Q: The target is a metal-sensitive transcriptional regulator: MELDMSADELKSALNRLRRAQGQLAGVIRMIEEGRDCEDVVTQLAAVSRALDRAGFSIIATGLQQCMTSDDPEVRDSAQMRARLEKLFLSLA

The starting minibinder is: SSIEGRVKALLRVLLRQLEQTVADNDAQGVEDVLEDTKKIFSVLVKDPAFGVTEDELQQVKDSIKAVKNANGDPNVLRAALRTVRRLIRKVLN

Folding the sequences together gives this model.
């Protein structure tokens, strides 16, 4: 399935990615400042989890779009199930 | 069906994310996960096979509002977790 979604529909995922980008910049600064490795790894792990959540938001948005589309072909149960399966496979 | 199993897998991911964000005291993360939960529940209420009611969707919406108004209060974050965990676990049964 192609995620043919507008920038407005993806705005939440973009905002989450931008927040994660800022967190990653913070990790880089910690390394440059010589912070303890344990602190750096802890913060880097938090960035990794934030990125996973941003990716998951795209899945949630795609599911909502597929299930609430006004397009009759999308609303057909069999076609909707096929689109959802493609979405899940692309993100597995 | 395979779709039902995959939806349940998504809900398990959401629950783990919610638990982690609450444990991290990450109010923005909690809000983000609750918004994703709302999106999923808004789909599920339209399919009787999942048994999600409009009232249960409203409880998710109310949890989002509480978290947005909480200024990071950990008690509000934990209350949202308790509510939404119960709702998700009902669907997973």

A: All structures and binding changes discussed here are computed, and none is confirmed by measurement.

Q: Does V43A+D47K improve the binder's affinity?

A: Yes, predicted affinity improves, and this design becomes the parent. On binder helix 2, the smaller A43 keeps target M67 but leaves Q64. Loop residue 47, previously without a steady partner, now lies against target M67 and hydrogen-bonds to its backbone. That may outweigh repulsion from nearby target R75, though neither mutation is tested alone.

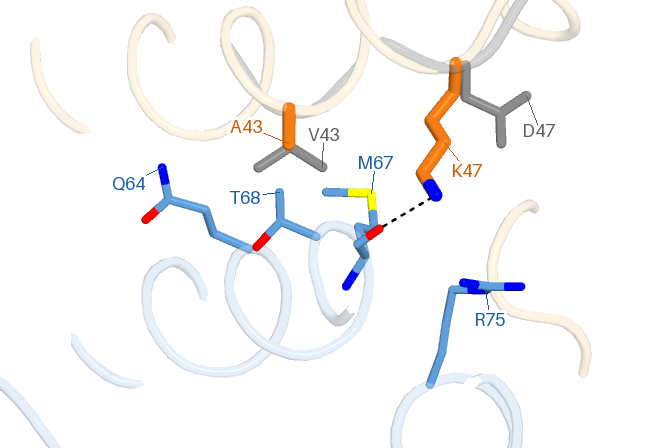
V43A+D47K near target Q64, M67 and R75, with old side chains gray, new ones orange and target residues blue. Throughout, dashed lines are the polar contacts of just the one model drawn; the discussion ignores those that don't recur across predictions.

Q: How does R6E+G29E fare against the parent?

A: About equally in the prediction, so the parent stays. On helix 1, E6 replaces a salt bridge to target E85 with a like-charge encounter, while E29 on helix 2 gains bridges to target R19 and R53. Binder D26 loses its own bridge to that R53, so gains and losses may cancel.

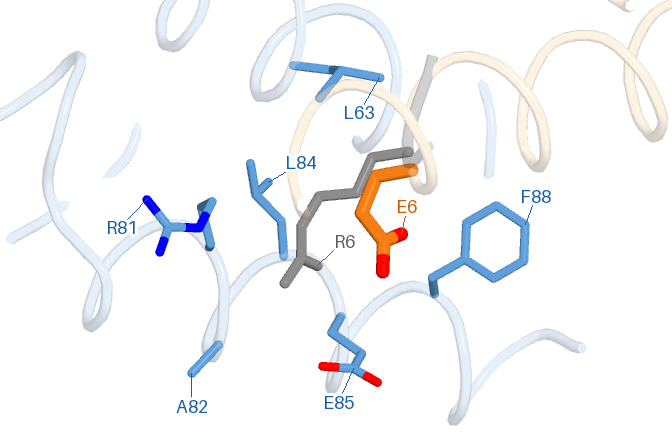
R6E beside target R81 and E85.

Q: Is Q28V+D36E beneficial, detrimental or neutral?

A: Strongly detrimental to predicted binding. On helix 2, V28 still touches target R19 and E36 still bridges to target R16, but binder K39 loses packing against target A60 and Q64. The longer acid may shift the helix, although these contacts hardly explain so large a drop.

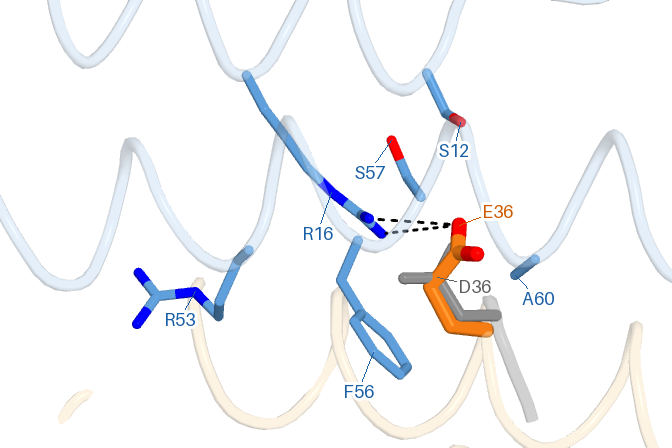
D36E beside target R16 and S57.

Q: Is R6K+L44I a favorable change?

A: It is predicted to be neutral and is not kept. K6 preserves the positive charge and salt bridge to target E85, though not the hydrogen bond to target R81's backbone. On helix 2, I44 meets target M67 as leucine does.

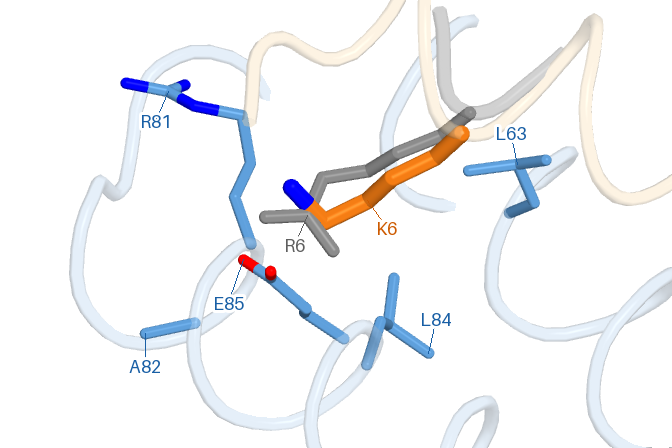
R6K with target R81 and E85.

Q: Does A9F+Q28Y make the binder stickier?

A: No, less sticky in the prediction. F9 on helix 1 touches target F88, which alanine already reaches, while Y28 only grazes target R19, glutamine's packing partner. The added bulk seems to buy nothing.

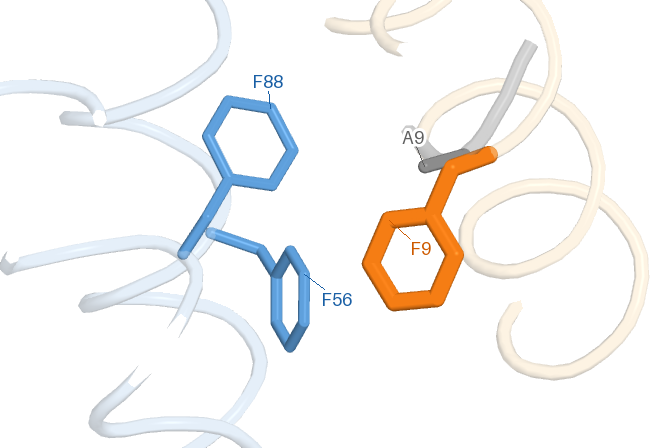
A9F near target F56 and F88.

Q: Does I3F+V13G improve affinity?

A: No, predicted affinity drops. On helix 1, F3 trades target C66 for L84, and G13 nearly loses valine's contact with target F56. Binder V7 also leaves target M67. Removing a nonpolar side chain beside an aromatic ring plausibly contributes.

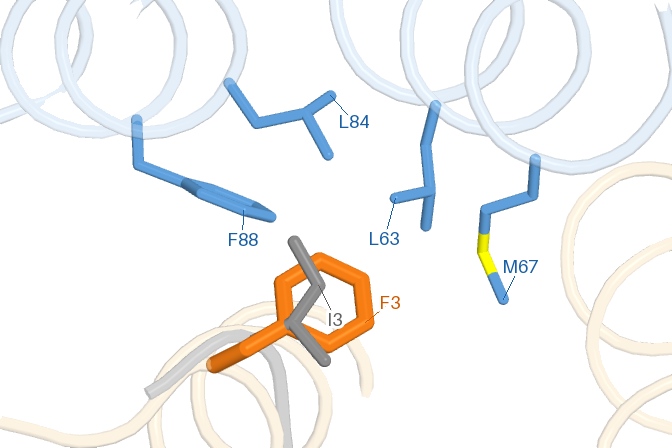
I3F among target L63, M67 and L84.

Q: How does D32E+D36Q compare with the parent?

A: It is predicted to fare far worse. E32 on helix 2 keeps its bridge to target R19 and adds R53, but uncharged Q36 gives up the bridge to target R16. Binder R6 also loses its bridge to target E85. Where charges pair seems to matter.

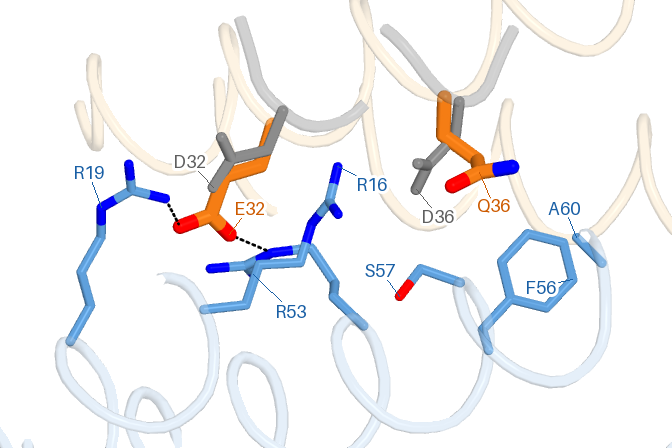
D32E+D36Q with target R16, R19 and R53.

Q: Which label fits L10W+K39Q: beneficial, detrimental or neutral?

A: Detrimental, by a large computed margin. On helix 1, W10 exchanges target F88 for F56. On helix 2, Q39 keeps target Q64 but loses A60 and the hydrogen bond to T61. Binder I3 and V7 both leave target L63, suggesting a disturbed hydrophobic fit.

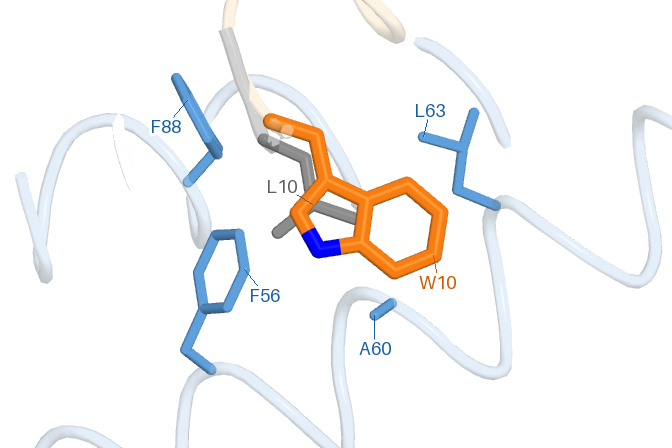
L10W among target F56, A60, L63 and F88.

Q: Does L10P+I40M favor binding?

A: No, it is predicted to be unfavorable. P10 touches target F56 in place of A60, L63 and F88. On helix 2, M40 loses target L63 and only brushes A60. Proline, lacking a backbone NH, may also distort helix 1.

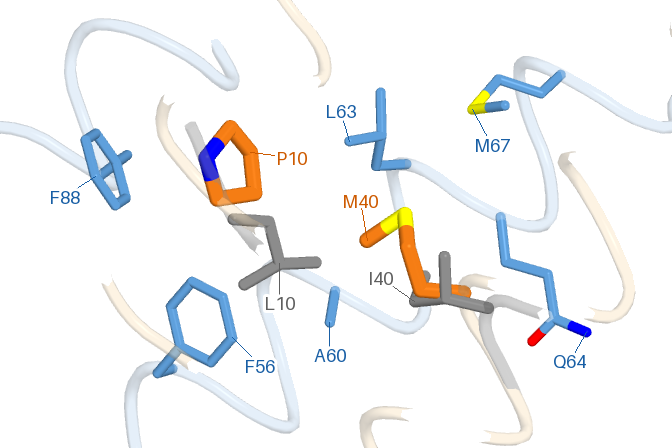
L10P+I40M near target F56, A60 and L63.

Q: Is the binder stickier with A9Y+V13F?

A: No, it is modelled as far less sticky. Both positions keep their partners, with Y9 adding target F56 and F13 adding target D52, while binder L10 loses target L63. Crowding by the rings is possible, but the contacts leave the size of the loss unexplained.

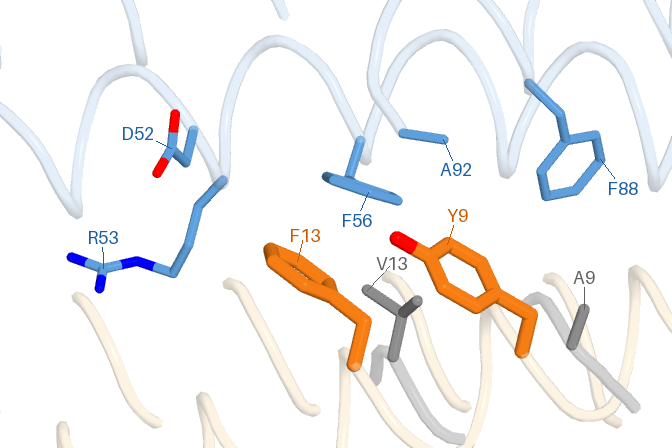
A9Y+V13F beside target D52, F56 and F88.

Q: Does affinity rise with K39M+I40F?

A: No, computed affinity drops. M39 keeps lysine's packing but loses its hydrogen bonds to target T61 and Q64. F40 swaps target L63 for Q64, and binder I3 and V7 also leave that leucine. Lost polarity and extra bulk could both contribute.

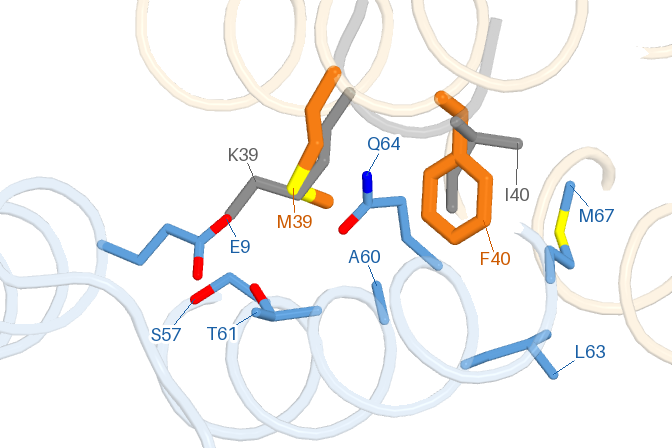
K39M+I40F with target A60, T61, L63 and Q64.

Q: How does L10Y+D32I fare?

A: Far worse in the prediction. The binder cannot be placed reliably, so its new contacts are unknown. The mutations put a larger, more polar ring where leucine meets target A60, L63 and F88, and remove the acid paired with target R19. Either could be costly.

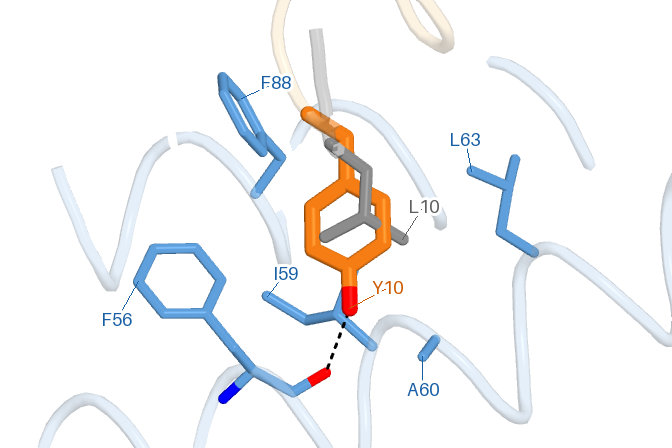
L10Y with target F56, A60, L63 and F88.

Q: Would you call R6L+L14F beneficial, detrimental or neutral?

A: Beneficial for predicted binding, and this round's design becomes the parent. L6 gives up the salt bridge to target E85 but nestles against target L63, L84, E85 and F88. Also on helix 1, F14 reaches target A60, whereas leucine has no lasting contact. Together they appear to cover this largely nonpolar surface better.

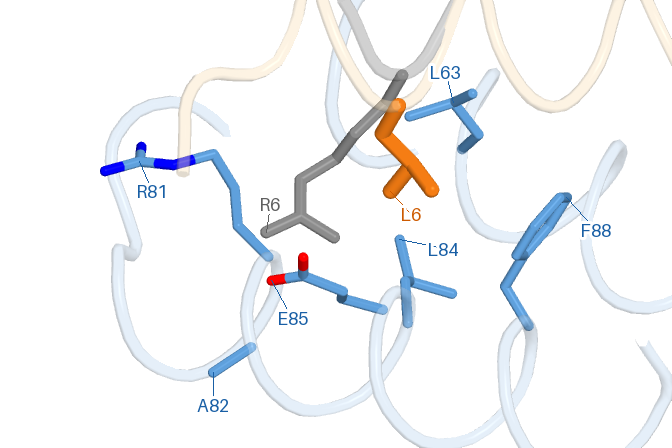
R6L among target L63, L84, E85 and F88.

Q: Is A43P+V60I favorable?

A: Neither favorable nor harmful in the prediction, so the parent stays. P43 keeps target M67 and trades Q64 for T68, while binder I60 on helix 3 has no steady target partner. Binder K47 loses its hydrogen bond, perhaps offset by a new one from binder D36 to target S57.

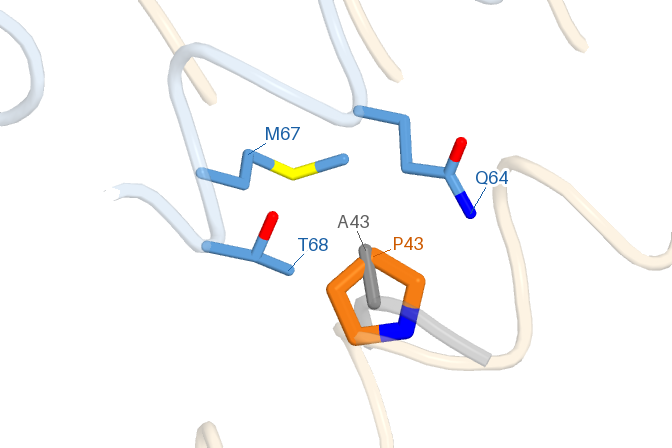
A43P beside target Q64, M67 and T68.

Q: Does Q20H+D24I make it stickier?

A: No, it is modelled as about equally sticky and is not kept. On helix 1, H20 rests against target R49 as glutamine does, while I24 loses the salt bridge to it. That bridge may be dispensable, or offset as binder D36 gains a hydrogen bond to target S57.

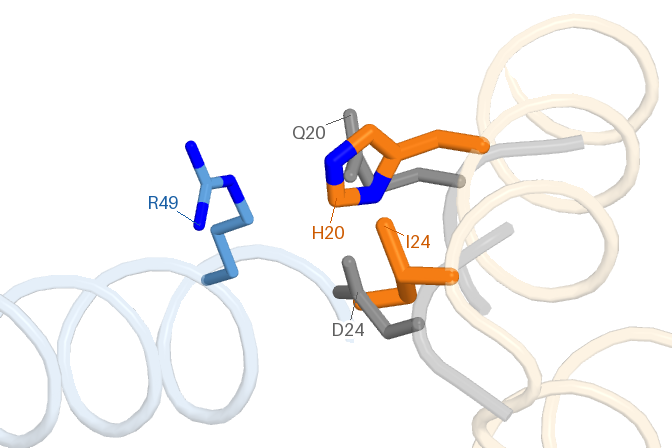
Q20H+D24I near target R49.

Q: Does L10F+L44K improve affinity?

A: No, predicted affinity drops sharply. F10 trades target A60 for L63, and binder F14 also loses that alanine. Charged K44 abandons leucine's contact with target M67. Both mutations may upset the nonpolar packing.

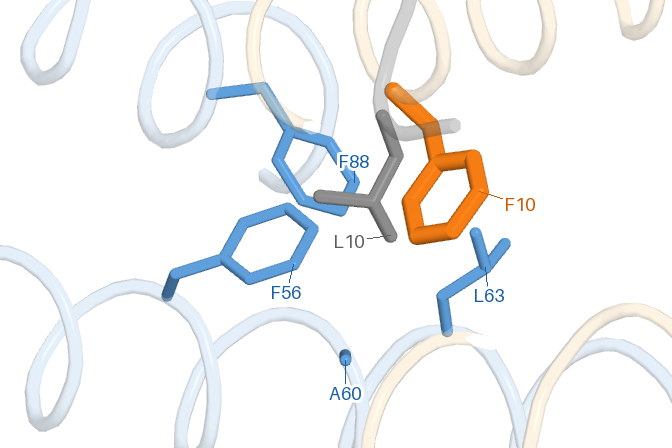
L10F among target F56, A60, L63 and F88.

Q: Which design is best overall?

A: The one carrying V43A+D47K and R6L+L14F, predicted to bind far better than the start, with a confidently modelled interface: SSIEGLVKALLRVFLRQLEQTVADNDAQGVEDVLEDTKKIFSALVKKPAFGVTEDELQQVKDSIKAVKNANGDPNVLRAALRTVRRLIRKVLN

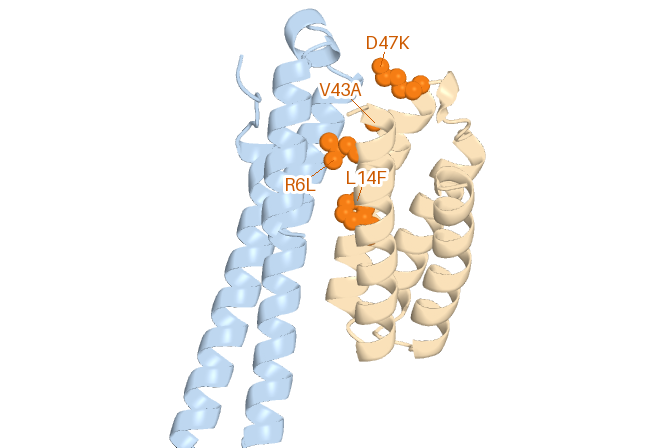
The whole final complex, with the target pale blue, the binder pale orange and the R6L, L14F, V43A and D47K side chains as orange spheres.

Q: What does this target want from a binder?

A: The predictions favor nonpolar side chains at binder positions 3, 6, 7, 10, 13, 14, 40, 43 and 44, covering target F56, A60, L63, M67, L84 and F88. Beside that patch, they favor binder aspartates at 32 and 36 facing target R16 and R19, and lysines at 39 and 47 hydrogen-bonding to target T61 and the M67 backbone. Binder positions 20 and 24 appear more tolerant.

They disfavor aromatics or proline in place of binder L10, large rings at 9, glycine or phenylalanine at 13, and replacing D32, D36, K39 or I40. Because the mutations come in pairs, each single-position preference remains an inference.